Changing a nanobody against a DUF2750 domain-containing protein

The target was a DUF2750 domain-containing protein from Mucilaginibacter.

Target sequence: MESPEIVKHTWQQLVERLTTRFNSEGYQVVQFQHHDQVFGSCYIIWSNNQEALRLTWDGKECWFLLEETMLPISAQSPWQEIIVMPFDPDEHDALYAKTLIDDIMDSLE

Starting nanobody, numbered sequentially along the chain: QVQLVESGGGLVQAGGSLRLSCAASGSTDSVRNVGWYRQAPGKERELVAAIGRSGIITYYADSVKGRFTISRDNAKNTVYLQMNSLKPEDTAVYYCAANVRGEYRLYWGQGTQVTVSS

Predicted complex (target, then binder):
């Protein structure tokens, strides 16, 4: 049960930076989950009083996905994608991972 | 506000090529990630390709890998989709959509029709 270390590191950096940014805008972490295949797929959700944002690493599709929805959150929530950033750990290196993080954070500034 | 206008669609024979353009106007410095989506009649809209502001991070749906290339020219505020080896199943309305700095939604163009004949 493992994801490549570069994916784990990228995820940790993204979550740290996004949480800082979203906390400054009144969002707080309300949910997170790792699937049984540890870092095969995982997500985290931040929410304020009206809407939620979700970051997903999809280990099957090999992408980071940022989505939004309105409250309340349920299995039927209509999540709408905002940012899709592919990351193939077999082809992409640390410079690519840094560029990916920078592109995501620039999208939110 | 940002406005997106697609162009370059048309009728083409299978095996042919088209180049779509997505030109941004308005607050173009705020445009970040851009994606191309397509919707065929009776089908769900699907993401075909996407590109980050850097121009380096790109996504392609499996159905178009190796045939389509997304690129951007930030000086012209335009994103391109080069579509080669077109197939009838590529027939759809193609839309560009972009996220804008600090906004948690997508801005959409009006779409351009691509029709690939046998």
């Amino acid at each position: 049960m493992e994801s490549p270390e570069i994916v784990k590191h990228t995820w940790q950096q993204l979550v740290e930076r996004l949480t800082t940014r979203f906390n400054s805008e009144g969002y707080q972490v309300v949910q997170f989950q790792h699937h049984d295949q540890v870092f095969g797929s995982c997500y985290i959700i931040w929410s304020n009083n009206q809407e939620a944002l979700r970051l997903t690493w999809d280990g099957k599709e090999c992408w980071f996905l940022l989505e939004e929805t309105m409250l309340p959150i349920s299995a039927q929530s209509p999540w709408q994608e905002i940012i899709v950033m592919p990351f193939d750990p077999d082809e992409h290196d640390a410079l690519y991972a840094k560029t990916l993080i920078d592109d995501i954070m620039d999208s939110l500034e | 506000q940002v406005q997106l206008v697609e162009s370059g669609g048309g009728l083409v024979q299978a095996g042919g090529s088209l180049r779509l353009s997505c030109a941004a106007s308005g607050s173009t410095d705020s445009v970040r990630n851009v994606g191309w989506y397509r919707q065929a009649p009776g089908k769900e809209r699907e993401l075909v390709a996407a590109i980050g502001r850097s121009g380096i991070i790109t996504y392609y749906a499996d159905s178009v890998k190796g045939r389509f290339t997304i690129s951007r020219d930030n000086a012209k505020n335009t994103v391109y989709l080069q579509m080669n080896s077109l197939k009838p199943e590529d027939t759809a309305v193609y839309y560009c959509a972009a996220n804008v700095r600090g906004e948690y939604r997508l801005y959409w163009g009006q779409g351009t029709q691509v029709t690939v004949s046998s």

All structures and outcomes described here are computed predictions, and none has been checked by experiment.

The first variant combined I57Y in CDR2 with E103Q in CDR3, and predicted binding was weaker. Neither it nor the starting nanobody settled into a reliable pose, so contacts could not explain the difference. The starting sequence remained the parent, the best design so far.

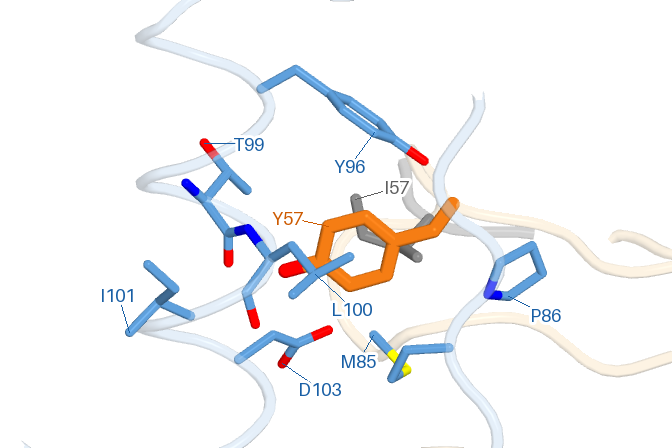
I57Y near the target's Pro86, Tyr96 and Leu100, with the old side chain gray, the new one orange and target residues blue. These views use one predicted model apiece and draw its polar contacts as dashes; the text goes by what most predictions agree on, which may be fewer bonds.

G52L, in CDR2, gave a far better predicted binder and became the parent. The model now placed the nanobody convincingly, with Leu52 resting against Asp103 on a target helix. Glycine has no side chain and leaves a backbone flexible, so leucine may have both filled a gap and steadied the loop.

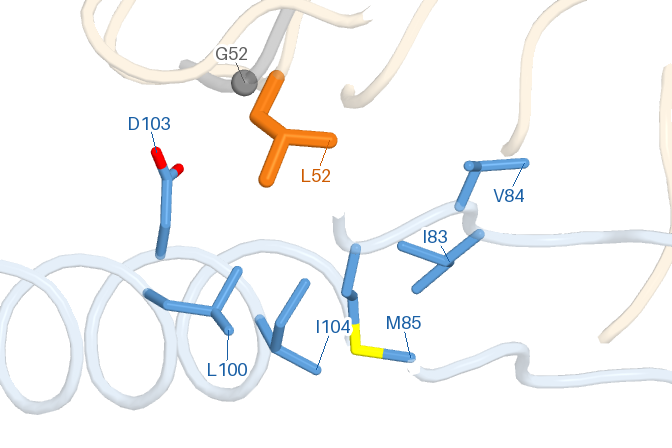
G52L beside the target's Met85, Asp103 and Ile104.

With L52G, S54R, Y59H and Y104H together, predicted binding was much weaker, and the pose became uncertain. In the parent, Ser54 hydrogen-bonded to the target's Asp103, and Tyr59 lay against the target's Trp63, Val84 and Pro86. In CDR3, Tyr104 touched the target's Phe22, Tyr27, Leu53, Ile82 and Leu108 and hydrogen-bonded to its Glu25. These residues were all replaced along with Leu52, so no single change could be blamed.

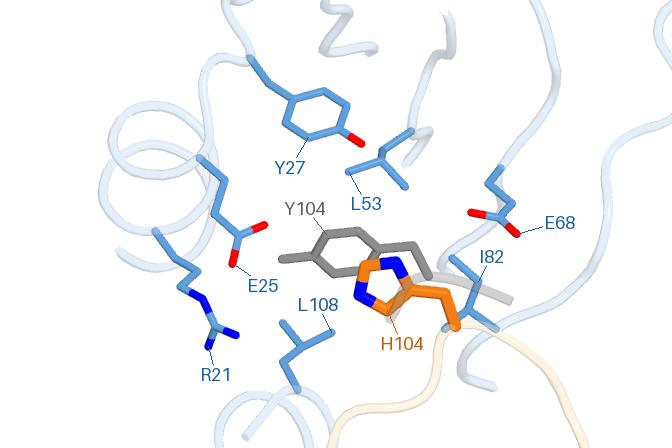
Y104H among the target's Glu25, Tyr27, Leu53 and Leu108.

Pairing I57S with Y104P was expected to hurt greatly, and left no dependable pose. The binder's Ile57 had covered the target's Pro86, Tyr96, Thr99 and Leu100, a largely nonpolar surface that small, polar serine would suit poorly. Proline at 104 removed the aromatic ring and restricted the backbone. Either change could have been responsible.

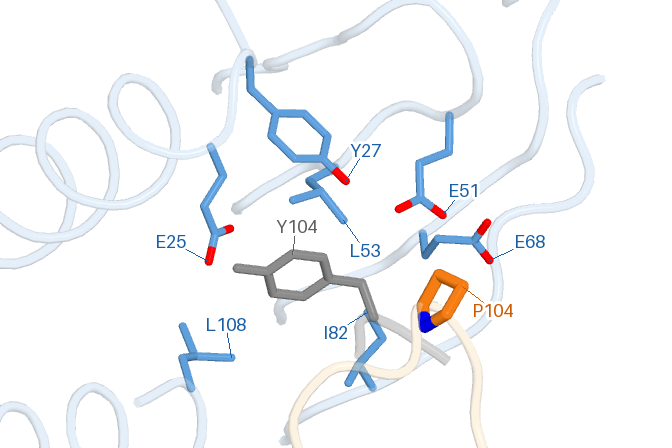
Y104P overlaid on the parent's pose, near the target's Glu25, Tyr27 and Leu53.

The variant carrying S54D and Y59L came out far behind in the prediction and could not be placed reliably. Ser54 had bonded to the target's Asp103 through both backbone and side chain, and an aspartate there would bring two negative charges together. Leucine at 59 might also have covered the target's Trp63 and Pro86 less well than tyrosine.

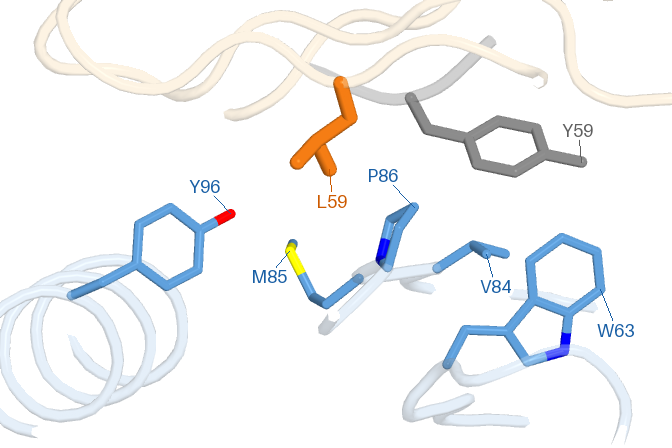
Y59L beside the target's Trp63, Val84 and Pro86.

R32K, S54Q, I56N and R105H together made a much poorer predicted binder, with no clear pose. Arg32, in CDR1, had hydrogen-bonded to the backbone of the target's Asp106 and leaned on its Ser107. Lysine keeps the charge but lacks arginine's flat array of hydrogen-bond donors. The variant also lengthened residue 54, made residue 56 polar where it met the target's Thr99, and replaced Arg105, which only grazed the target's Ile82. These effects could not be separated.

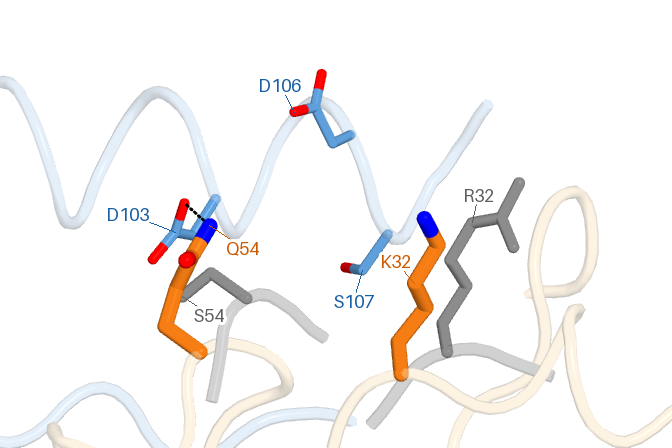
R32K and S54Q near the target's Asp103, Asp106 and Ser107.

Predicted binding was stronger with N99L and R101N, both in CDR3, and this variant became the parent. Asn99 had touched the target's Ile82, while Leu99 reached Ile83 as well, plausibly a better match for that nonpolar stretch of strand. Residue 101 stayed against the target's Glu109 despite losing its charge. Elsewhere, framework Tyr37 gained a hydrogen bond to the target's Gln80, and Ile57 lost touch with the target's Pro86. The credit belonged to the pair of changes.

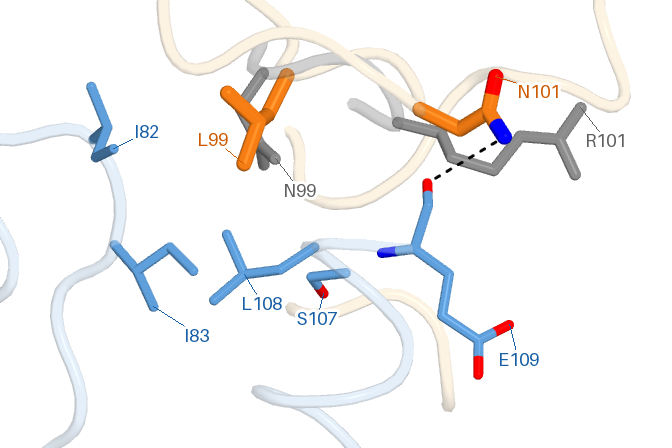
N99L and R101N with the target's Ile82, Ile83 and Glu109.

L99Y with Y104K fell far behind in the prediction, and the pose was no longer trustworthy. Tyrosine may have been too bulky where Leu99 had met the target's Ile82 and Ile83. Lysine at 104 could in principle pair with the target's Glu25, but it would put a charge among the mostly nonpolar residues that the ring had covered.

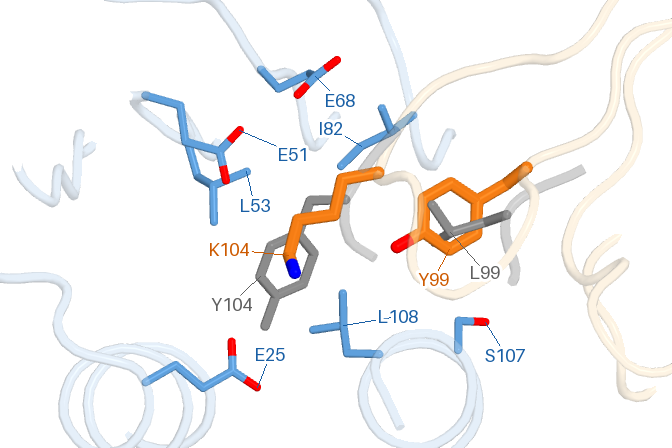
Y104K and L99Y near the target's Glu25, Leu53, Ile82 and Ser107.

Combining N33V, R53K, Y59M and Y104F produced a better predicted binder, and all four were carried forward in the new parent. Phe104 gave up the hydrogen bond to the target's Glu25 and the contact with Ile82, but kept the other neighbors and added Arg21. Met59 retained tyrosine's partners and also reached the target's Met85. Val33 lost asparagine's bond to the backbone of the target's Ile82, and Lys53 still touched the target's Asp106 without the former salt bridge.

The surroundings shifted too. Leu52 now met the target's Met85 and Ile104, and Arg32 gained a bond to the backbone of the target's Ser107, while the binder's contacts with Gln80 and that of its Leu47 with Val84 disappeared. Better nonpolar packing may have outweighed the lost polar bonds, though no one change could claim the gain.

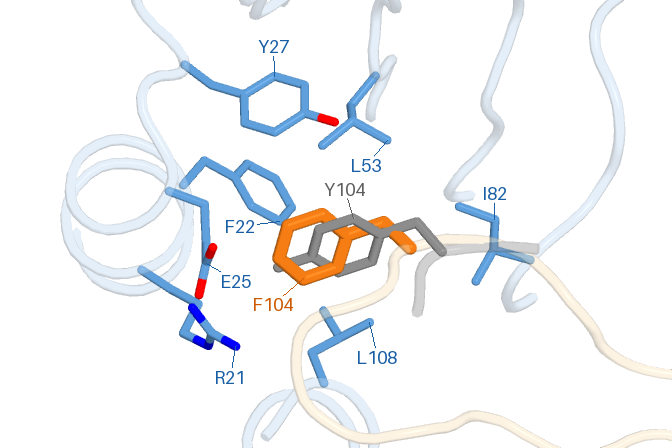
Y104F among the target's Arg21, Phe22, Glu25, Tyr27 and Leu108.

L52G on its own made predicted binding far weaker. Leu52 had sat against the target's Met85, Asp103 and Ile104, whereas glycine only brushed the first two. The binder's Leu47 regained the target's Val84, but Arg32 lost its bonds to the target backbone and Tyr37 lost one to the target's Glu81. This suggested that leucine, by bridging the target's strand and helix, held other parts of the interface in place.

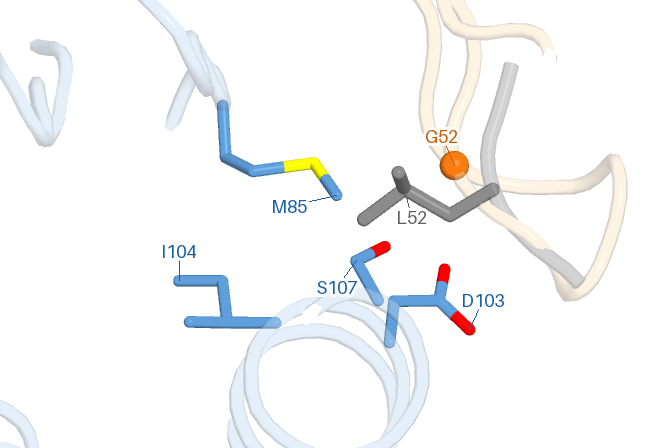
L52G beside the target's Met85, Asp103 and Ile104.

The single change S54N was expected to hurt severely, and no reliable pose remained. Asparagine can form hydrogen bonds, but it is larger than serine and holds its donor farther from the backbone. The close pairing of Ser54 with the target's Asp103 therefore seemed to depend on size and geometry as well as polarity.

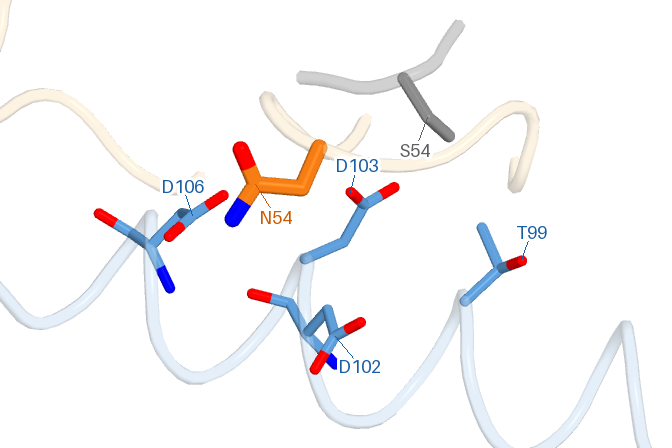
S54N overlaid on the parent's pose, near the target's Thr99, Asp103 and Asp106.

A variant with R32Y, L52M, K53R and F104L was a far poorer predicted binder, without a convincing placement. Arg53 had been present in earlier parents, making it an unlikely culprit. The other changes removed the arginine that bonded to the target's backbone, put a more flexible chain against its Met85 and Ile104, and took the ring away from its Phe22 and Tyr27. Keeping residues 52 and 104 hydrophobic was not enough in this combination.

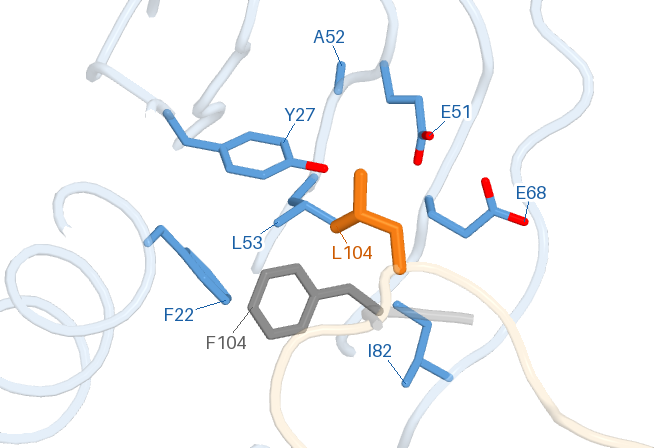
F104L overlaid on the parent's pose, near the target's Phe22, Tyr27 and Leu53.

L52D and R105K came out far behind the parent in the prediction, with the binder's position unresolved. Lysine preserved the positive charge where Arg105 had rested on the target's Glu68. Aspartate seemed the likelier problem, since it would put a negative charge beside the target's Asp103 and against nonpolar Met85 and Ile104.

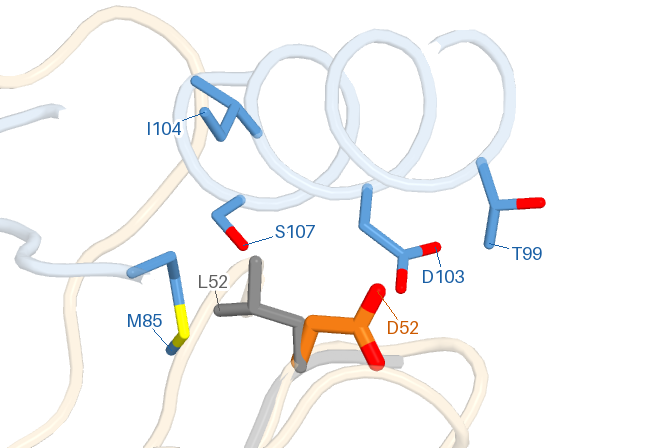
L52D overlaid on the parent's pose, near the target's Met85, Asp103 and Ile104.

For R32F, I51T, L52I and N101G together, predicted binding was much weaker and the pose was uncertain. Phenylalanine could not supply the side-chain hydrogen bonds of Arg32, and isoleucine, which branches nearer the backbone, might not fit the space of Leu52. Ile51 had scarcely reached the target's Met85, and Asn101 had lain against its Glu109. The individual costs remained unknown.

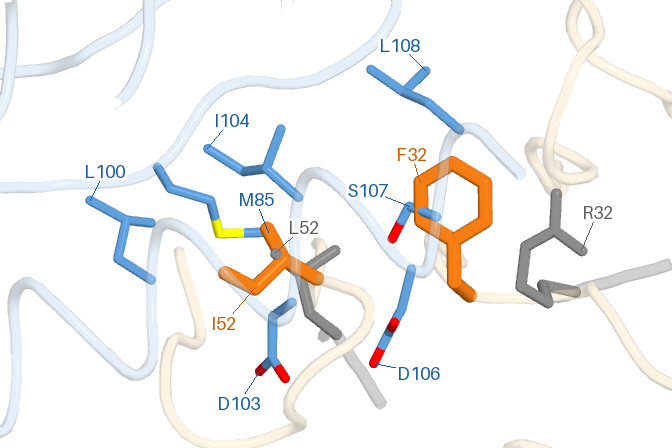
R32F and L52I overlaid on the parent's pose, near the target's Met85, Ile104, Asp106 and Ser107.

G102F alone, in CDR3, yielded a much poorer predicted binder that the model could not position reliably. Gly102 had made only glancing contact with Arg21 and Glu25 on a target helix. A large ring may have crowded that helix, or the loop may have needed a backbone shape that glycine adopts most easily. Light contact did not necessarily mean spare room.

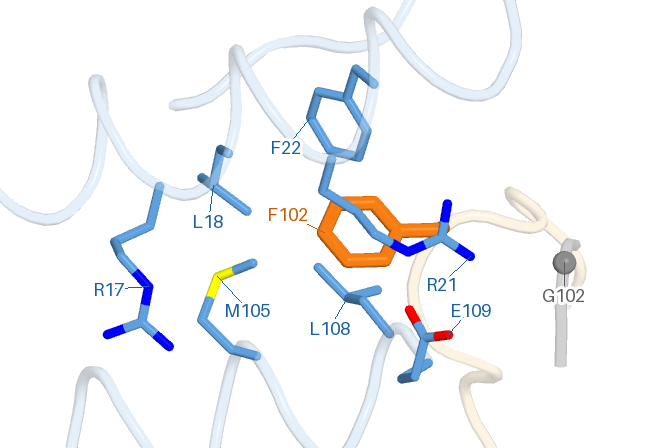
G102F overlaid on the parent's pose, near the target's Leu18, Arg21 and Phe22.

With A50M, in CDR2, predicted binding was essentially unchanged, and the parent was kept. Ala50 had hardly touched the target's Met85, while methionine packed against Ile82, Ile83 and Met85. The binder's Leu47 picked up the target's Val84 and Tyr37 bonded to the backbone of its Glu81, but Arg32 lost its bond to the backbone of its Asp106. The gains and the loss may have cancelled.

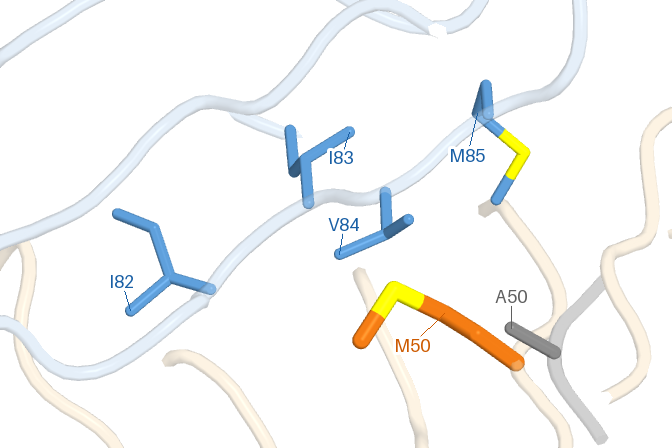
A50M beside the target's Ile82, Ile83 and Met85.

Together, L52G, N101A, F104S and R105S were expected to hurt badly, and they left the pose in doubt. L52G had already been very costly alone. The other changes shortened side chains that had met the target's Glu109, its patch around Phe22 and Tyr27, and its Glu68, but their share of the loss could not be judged.

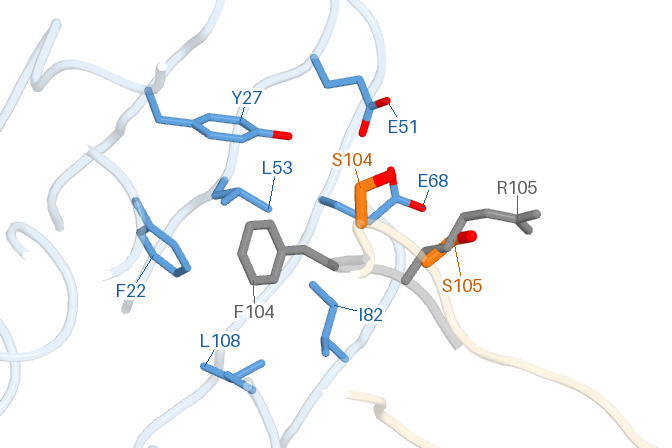
F104S and R105S overlaid on the parent's pose, near the target's Phe22, Tyr27 and Glu68.

R32L with L99N ended far behind in the prediction, with no secure pose. Leucine at 32 could not reproduce arginine's bonds to the backbone of the target's Asp106 and Ser107. Asparagine at 99 replaced a leucine that had touched the target's Ile82, Ile83 and Ser107. An earlier parent had held a pose with Asn99, which cast more suspicion on R32L.

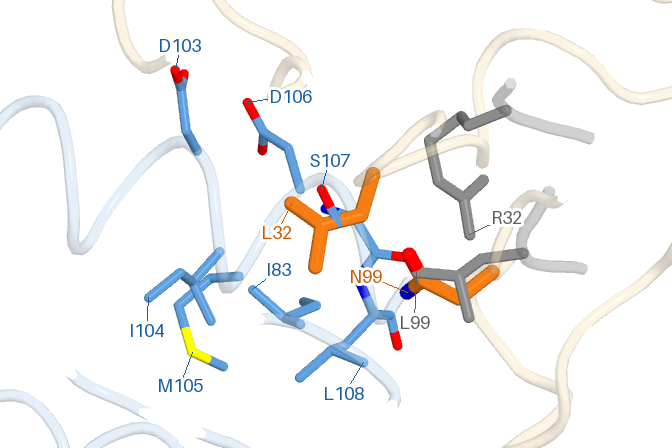
R32L and L99N overlaid on the parent's pose, near the target's Ile83, Asp106 and Ser107.

The best design carried N33V, G52L, R53K, Y59M, N99L, R101N and Y104F. It was a far better predicted binder than the starting nanobody, and its interface was modelled with confidence.

Final sequence: QVQLVESGGGLVQAGGSLRLSCAASGSTDSVRVVGWYRQAPGKERELVAAILKSGIITMYADSVKGRFTISRDNAKNTVYLQMNSLKPEDTAVYYCAALVNGEFRLYWGQGTQVTVSS

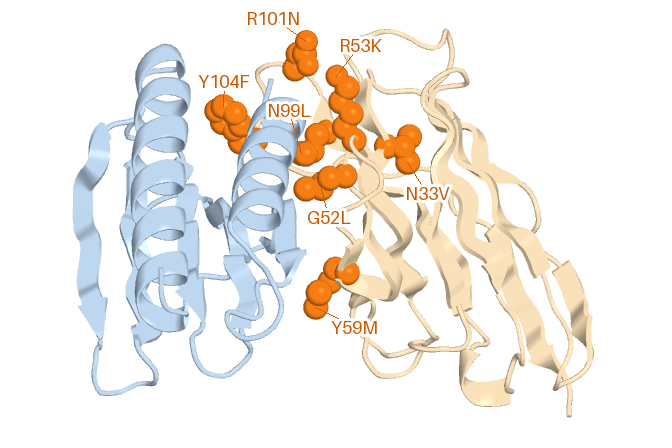
The final complex, with the target pale blue, the binder pale orange and side chains that differ from the start as orange spheres.

The predictions favor a binder that covers this target's nonpolar surfaces and adds precisely placed hydrogen bonds. Single changes gave the clearest support for leucine at binder position 52, against the target's Met85, Asp103 and Ile104, for serine at 54, bonding to its Asp103, and for keeping glycine at 102.

Combined changes point, less firmly, to phenylalanine or tyrosine at 104 for the target's patch of Phe22, Tyr27, Leu53 and Leu108, and to arginine at 32 for the backbone of its Asp106 and Ser107. They also favor Ile57 against the target's Tyr96 and Leu100, Met59 against its Trp63 and Val84 to Pro86, and Leu99 against its Ile82 and Ile83.

The predictions argue against emptying position 52, enlarging 54 or putting a bulky ring at 102, and probably against placing negative charge beside the target's Asp103 or losing the six-membered ring at 104. Extra contact, as at position 50, did not by itself strengthen predicted binding.